# Substitutions in a minibinder against a putative pre-16S rRNA nuclease

The binder covers a surface of the putative pre-16S rRNA nuclease from Candidatus Peregrinibacteria formed by a largely nonpolar strand, its flanking loops, and a neighbouring loop and helix. Charged residues line the rim. The 87-residue minibinder meets this surface with its first two helices.

Target sequence: MRLLSLDVGGKRTGVAYYDDATDIVLPLDTITHPSDEMLIEHVRALCSERNIDRVIVGLPLLPSGKEGAQSRATRAVADRLQATGIDVLLLDERYTTEALDNPDAAAACTLLRTYIERKDRGRS

Starting binder sequence: SIEPYIKELGELLEITVRYKNAPKFAKFIVGEAKRLAKKMVRLFPNNINVKDVLKAIKKLDAAPPLTREFDIELERAIEAYNRLRNQ

The predicted pose of the binder on its target:
Amino acid sequence: MRLLSLDVGGKRTGVAYYDDATDIVLPLDTITHPSDEMLIEHVRALCSERNIDRVIVGLPLLPSGKEGAQSRATRAVADRLQATGIDVLLLDERYTTEALDNPDAAAACTLLRTYIERKDRGRS
Amino acid sequence: SIEPYIKELGELLEITVRYKNAPKFAKFIVGEAKRLAKKMVRLFPNNINVKDVLKAIKKLDAAPPLTREFDIELERAIEAYNRLRNQ
């Protein structure tokens, strides 16, 4: 199973990769995108290139757990990725573990390791 | 084949060098390198260079980032990796 994770921002999206053959999370180059269309095309290219089975998209909910403008924009990107045939799962960013100090891919790495660890505990 | 694992391990060490001034992220990446090296020892138990790399990465993981100790252990891990890559 090969996974990609996205931390979607307005003009920059952090990206990480996981392959269960190596069982590691690898940060990838940040996607710089002037539009959602450019982001979606870049993600499609990555999924094809690395034979990705599932894309995990971080959902930036407000502290209250409600959606704001950022989470609605992220959900719109996820919906468009799904429309192209990519298997997409939204993950509440409040579930991520301790925040890493900031390089571009850090949030995407944390999302992906958190998702994997939840799966390994067998829905526990 | 050991070659895909050697490639991924090299990338993790390179990322560690690049981001050694981001201590929490550097620790995360060293943790990933340790996971990979442990898997490599299980898959290639007769490869002394893989065992040496794991030993070096364990010392690196124990060293606090942003210290002289971390920089020394990172350099030693890269040296062990280079012996593995060049075998």
């Amino acid at each position: 199973m090969r996974l990609l994770s996205l931390d979607v921002g307005g003009k920059r999206t952090g990206v990480a990769y996981y392959d269960d053959a190596t069982d590691i999370v690898l940060p990838l180059d940040t996607i710089t995108h002037p539009s959602d269309e450019m982001l979606i095309e870049h993600v499609r290219a990555l999924c094809s290139e690395r034979n990705i089975d599932r894309v995990i998209v971080g959902l930036p909910l407000l502290p209250s757990g409600k959606e704001g403008a950022q989470s609605r924009a992220t959900r719109a990107v996820a919906d468009r990725l799904q429309a192209t045939g990519i298997d997409v799962l939204l993950l509440d960013e409040r579930y991520t573990t301790e925040a890493l100090d900031n390089p571009d891919a850090a949030a995407a790495c944390t999302l992906l390791r958190t998702y994997i660890e939840r799966k390994d505990r067998g829905r526990s | 084949s050991i070659e895909p694992y050697i490639k991924e391990l090299g990338e993790l060490l390179e990322i560690t060098v690049r981001y050694k001034n981001a201590p929490k992220f550097a620790k995360f990446i060293v943790g990933e390198a340790k996971r990979l090296a442990k898997k490599m020892v299980r898959l290639f138990p007769n490869n002394i260079n893989v065992k040496d790399v794991l030993k070096a990465i364990k010392k690196l993981d124990a060293a606090p980032p942003l210290t002289r100790e971390f920089d020394i252990e990172l350099e030693r891990a890269i040296e062990a990796y280079n012996r593995l890559r060049n075998q």

All structures and effects on binding are computational predictions, not measurements. Each mutant is compared with its parent, the best design up to that point. Residues belong to the binder unless assigned to the target.

## Helix 2 across the target's strand and helix

F25K replaces a ring that lies against target P27, L100, P103, A106 and C109, at a position whose backbone hydrogen-bonds to target D101. The mutant's predicted grip is far looser than the parent's. No reliable complex emerges, plausibly because a charge is costly to bury in this nonpolar pocket.

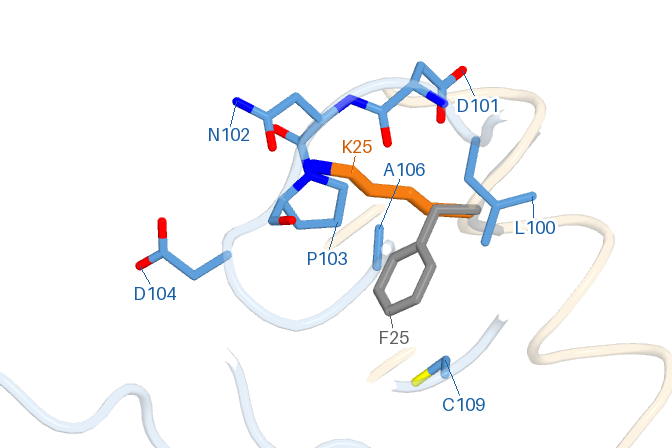
F25K overlaid on the parent's pose near target L100, P103, A106 and C109, with the old side chain gray, the new one orange and target residues blue. In every panel, a dashed line is a polar contact in that particular model; the text follows the consensus of the predictions, so the two can differ.

E32W alters a glutamate that hydrogen-bonds to the backbone of target V25 and forms a salt bridge with target R113. The computed result is a loss in affinity. The mutant's placement is uncertain, but tryptophan may be too bulky to preserve the backbone bond.

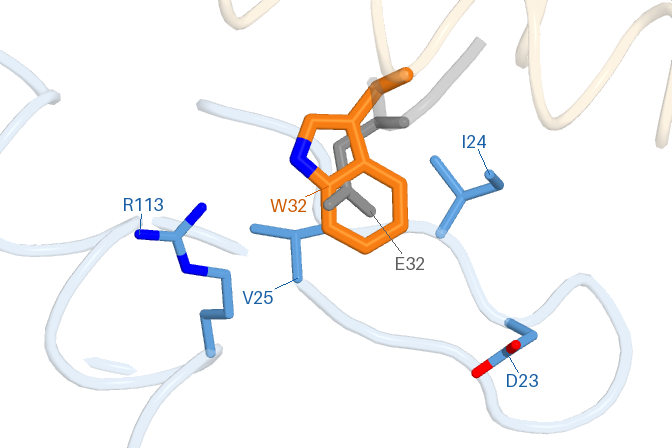
E32W beside target I24, V25 and R113.

L36V shortens a side chain resting on target T22 and I24. This mutant is expected to bind far less tightly than the parent. It has no dependable pose; valine may lack the reach to cover the strand well.

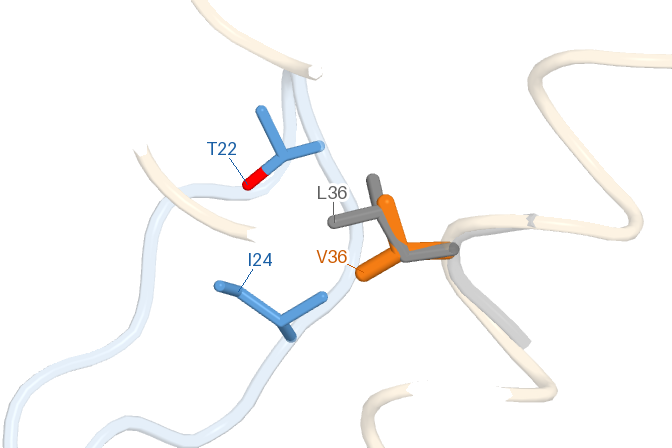
L36V beside target T22 and I24.

A22I and E32N together change a loop residue that grazes target D101 and the glutamate that engages target V25 and R113. The predictions read as a loss for binding. Without a trustworthy structure or separate mutants, neither substitution can be singled out.

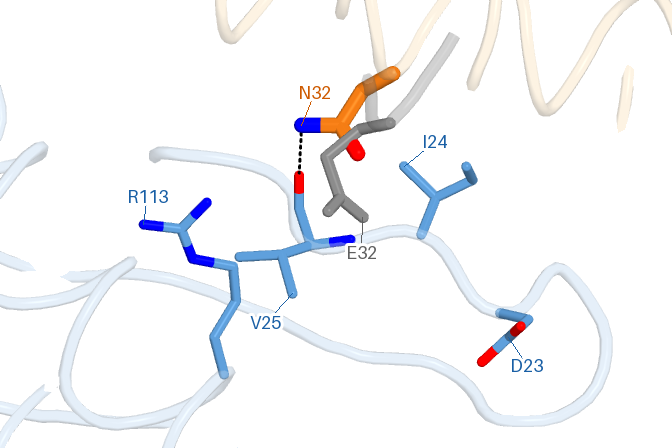
E32N beside target I24, V25 and R113.

## Both helices along the nonpolar surface

Y5D removes a helix 1 ring that leans on target T22. The modelled grip is about as tight as before. Aspartate scarcely reaches target T22, suggesting that this contact contributes little.

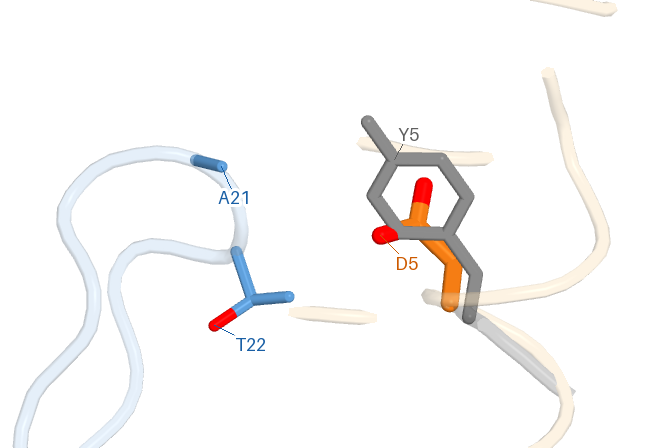
Y5D beside target A21 and T22.

F25I with L36V alters both the pocket ring and the leucine over target T22 and I24. The pair gives a large computed loss in affinity, with no well-defined complex. Because L36V alone is already very damaging, the effect of F25I is unresolved.

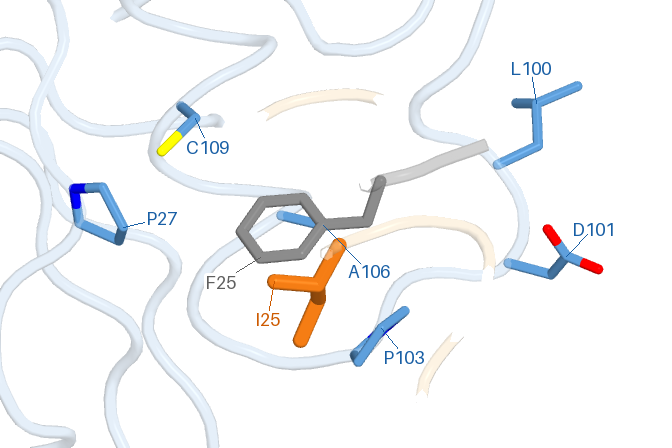
F25I among target P27, L100, A106 and C109.

Y5F takes the hydroxyl from the tyrosine contacting target T22. On its own, this substitution is predicted to leave binding about as tight as the parent's. Phenylalanine keeps the contact, so the hydroxyl appears dispensable.

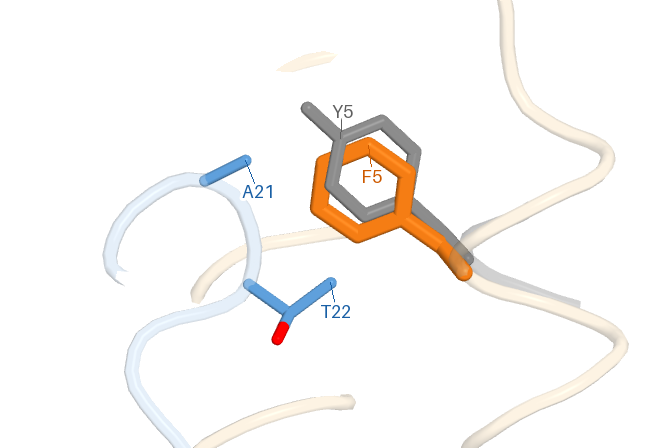
Y5F beside target A21 and T22.

E8L replaces a helix 1 glutamate lying against target I24. By the calculations, this is a large gain for binding. Leucine touches target T22, I24 and L26, and probably suits this mostly nonpolar patch better than a carboxylate that prefers water. Elsewhere, Y19 and F25 shift from target P103 to target N102. The E8L mutant becomes the parent.

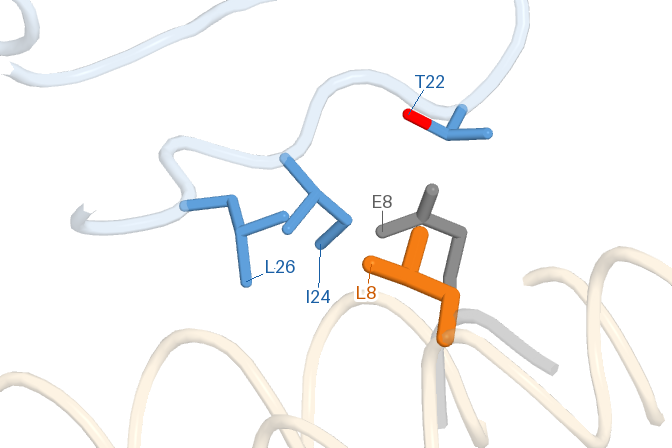
E8L beside target T22, I24 and L26.

L12F and F25W enlarge the leucine on target I24 and the ring now contacting target P27, L100, N102 and A106. The predicted hold on the target is far weaker. The binder cannot be placed with confidence, and crowding at either position could be responsible.

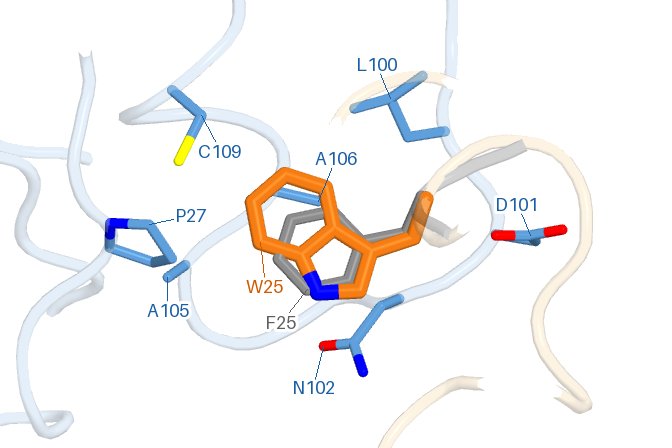
F25W overlaid on the parent's pose near target P27, L100, A106 and C109.

L36I swaps the leucine on target I24 for its isomer. The calculation returns a loss in affinity. Isoleucine still meets target I24, but K39 loses its packing against target T22, as does A22 against target D101. Branching nearer the backbone may subtly change how helix 2 sits in this parent.

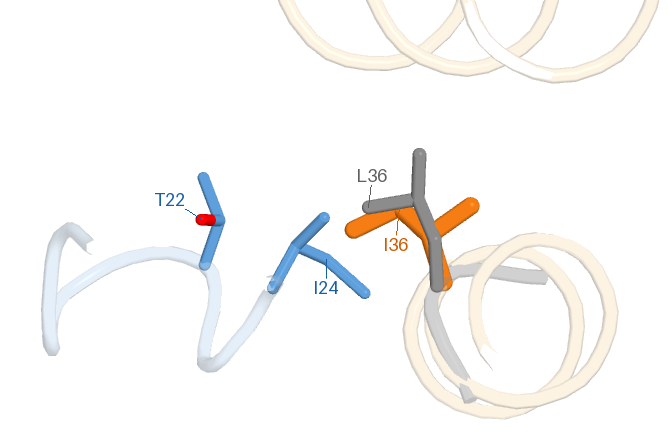
L36I beside target T22 and I24.

L36V, now in the E8L background, shortens the same leucine over target I24. The mutant is expected to bind far more weakly than its parent. Valine retains that contact, while L12 moves from target I24 to target L26 and R35 no longer packs against target D23. The shorter side chain may unsettle its neighbours.

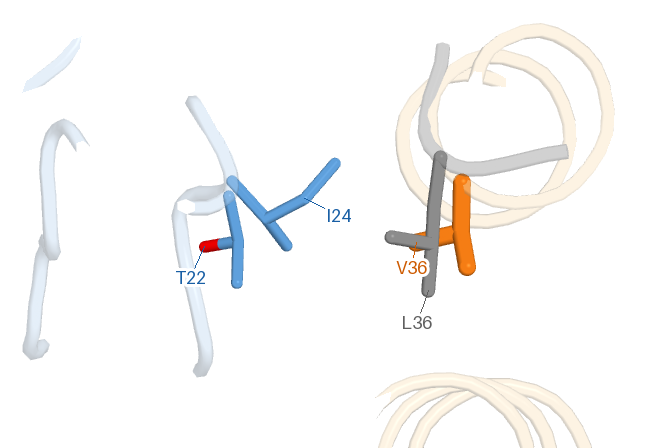
L36V with target T22 and I24.

## The polar rim and adjoining contacts

F28Y and R35W change a ring lying on target V25, L100, C109 and R113, and an arginine that pairs with target D23 and touches target I24 and R113. The modelling points to a loss for binding. Y28 keeps only target L100 and C109, and W35 only target I24. Reduced packing or the missing salt bridge could each contribute.

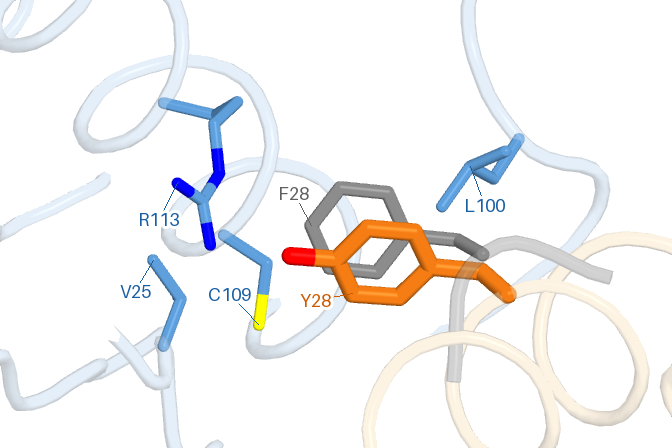
F28Y among target V25, L100, C109 and R113.

K24E reverses the charge of a residue that touches target L100 and D101 and bonds to the latter through its backbone. The predicted grip is essentially unchanged. Glutamate preserves these contacts and adds a hydrogen bond to the backbone of target D101, perhaps offsetting repulsion between the two acids.

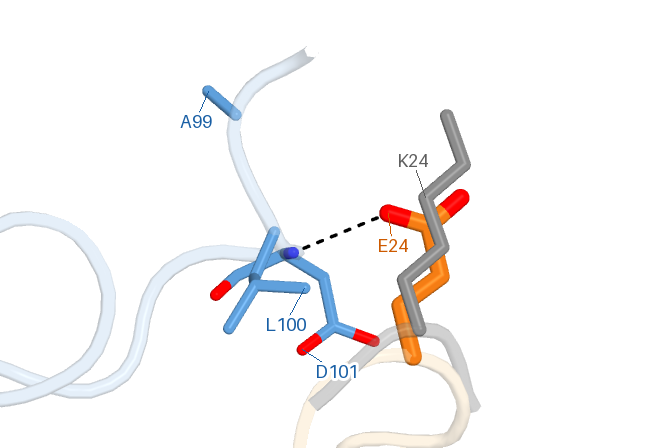
K24E beside target A99, L100 and D101.

E32Q neutralizes the glutamate that contacts target I24, bonds to the backbone of target V25 and pairs with target R113. The computed outcome is a gain in affinity. Glutamine gives up the salt bridge but keeps the backbone bond, and R18 gains a salt bridge to target D29. An amide of the same length is probably easier to bury against the strand. E32Q is carried forward with E8L.

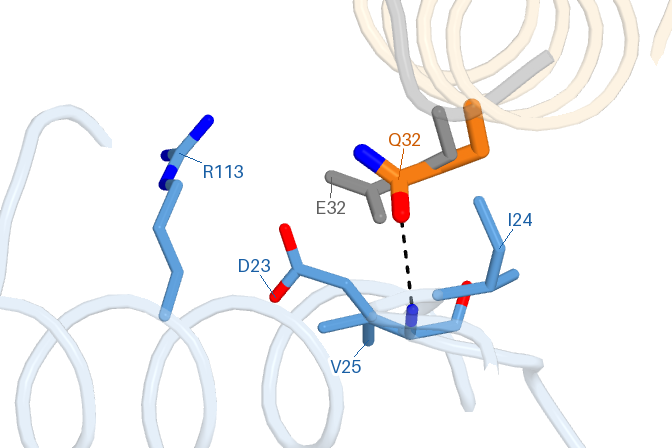
E32Q beside target I24, V25 and R113.

I15A and R18K trim the isoleucine on target P27 and exchange the arginine paired with target D29. This double mutant is predicted to bind more tightly than the parent. A15 only brushes target P27, K18 maintains the salt bridge, and E11 gains one with target R50. That new pair may help, but the contacts do not show which substitution matters. Both join the parent.

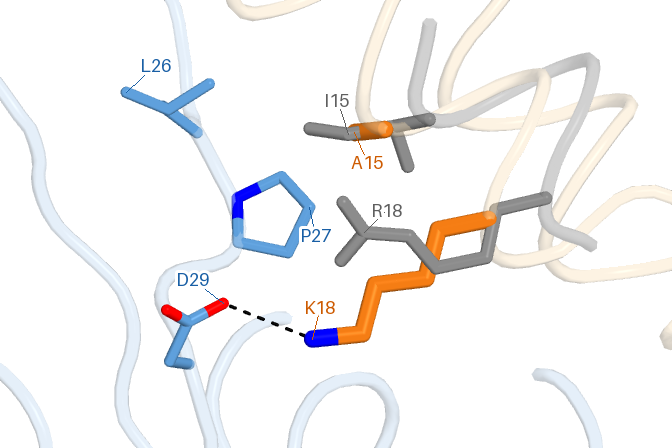
I15A and R18K beside target L26, P27 and D29.

## Helix 2 from the target's loop to its strand

K24Q removes the charge from the lysine against target L100 and D101. In the predictions, this is roughly neutral for binding. Glutamine loses target L100 but retains the backbone bond to target D101. As with K24E, the main chain seems to matter more than the side chain.

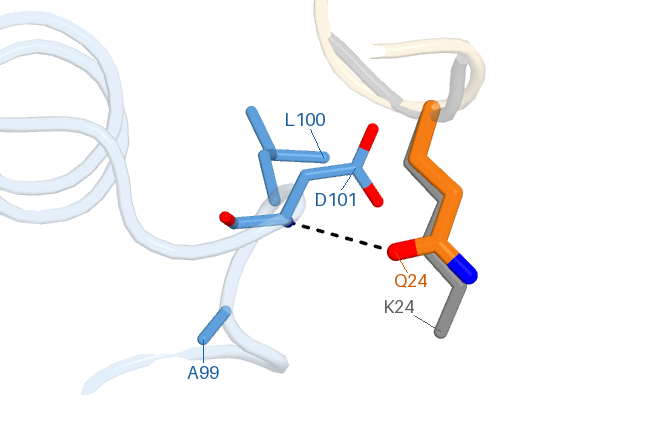
K24Q beside target A99, L100 and D101.

F25R replaces the ring enclosed in this parent by target P27, L100, P103, A105, A106 and C109. The modelled grip is far looser. Arginine packs only against target A105, and the backbone bonds to target L100 and D101 disappear. The pocket appears poorly suited to a long, charged side chain.

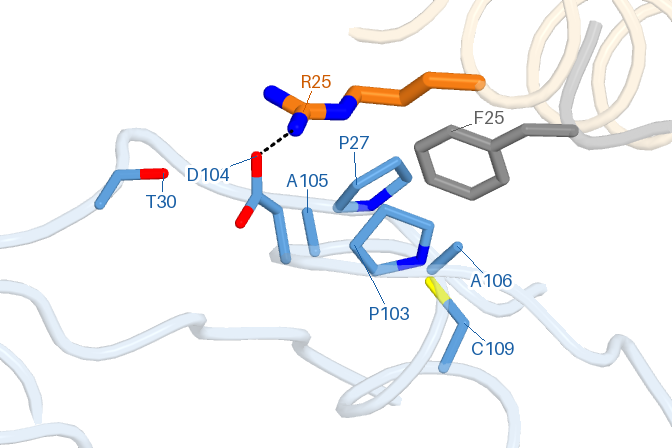
F25R near target P27, P103, A105 and A106.

L36I again changes the leucine on target I24, this time in the current parent. Computed affinity shows no appreciable change. Isoleucine contacts target T22 and I24. Its effect seems to depend on the surrounding sequence, given the earlier loss, and the parent keeps leucine.

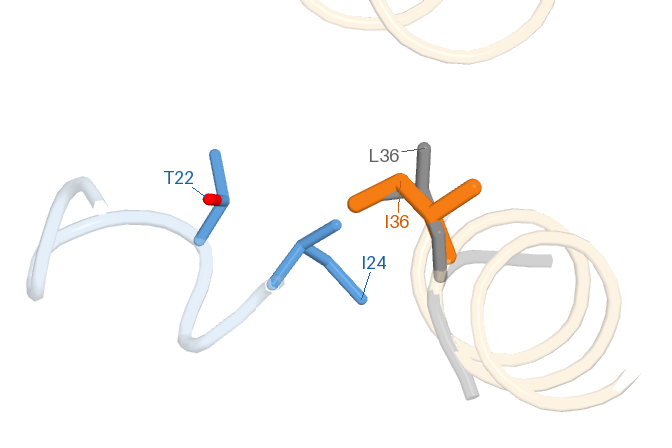
L36I with target T22 and I24.

F25G deletes the side chain that fills the pocket between target P27, L100 and A106. The mutant is expected to bind far less tightly. Glycine makes only a glancing contact with target N102. Since no charge is introduced, the result suggests that filling the pocket matters in itself, although glycine may also loosen helix 2.

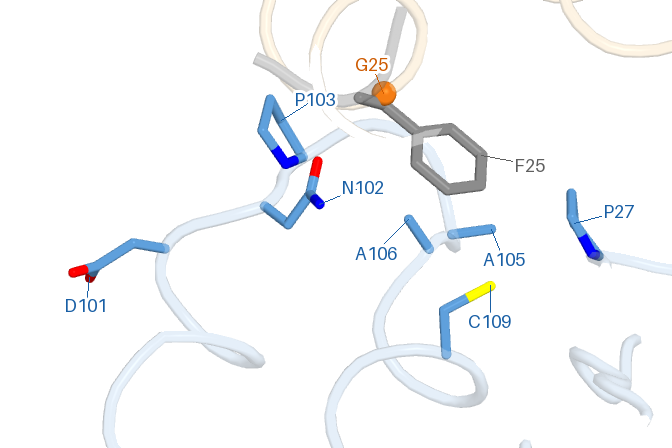
F25G near target P27, N102, A106 and C109.

## The interface as a whole

The best design of the series carries E8L, I15A, R18K and E32Q. It ranks far above the start in predicted binding, and its interface is modelled with confidence.

Final binder sequence: SIEPYIKLLGELLEATVKYKNAPKFAKFIVGQAKRLAKKMVRLFPNNINVKDVLKAIKKLDAAPPLTREFDIELERAIEAYNRLRNQ

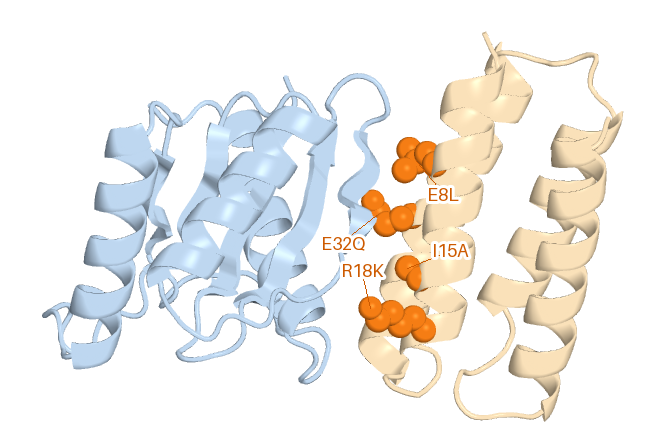
The final complex, with the target pale blue, the binder pale orange and side chains that differ from the start as orange spheres.

The predictions favor a binder that covers two nonpolar areas. In the pocket around target P27, L100 and A106, they favor phenylalanine at position 25, with F28 and I29 alongside. Over target I24 and L26, they favor leucine at positions 8 and 36, with L12 adding to the cover. Between these areas, position 32 does best with glutamine, which reaches the backbone of target V25 without a charge.

At the rim, E11, K18 and R35 pair with target R50, D29 and D23, respectively, although their individual contributions are not isolated. Positions 5 and 24 tolerate the substitutions tested, and alanine serves at position 15 in the company of K18. The predictions argue against a positive charge or glycine at position 25, tryptophan at 32, and valine at 36, where isoleucine is at best neutral. Larger aromatics at 12 and 25, or at 28 and 35, are also disfavored when introduced in those pairs.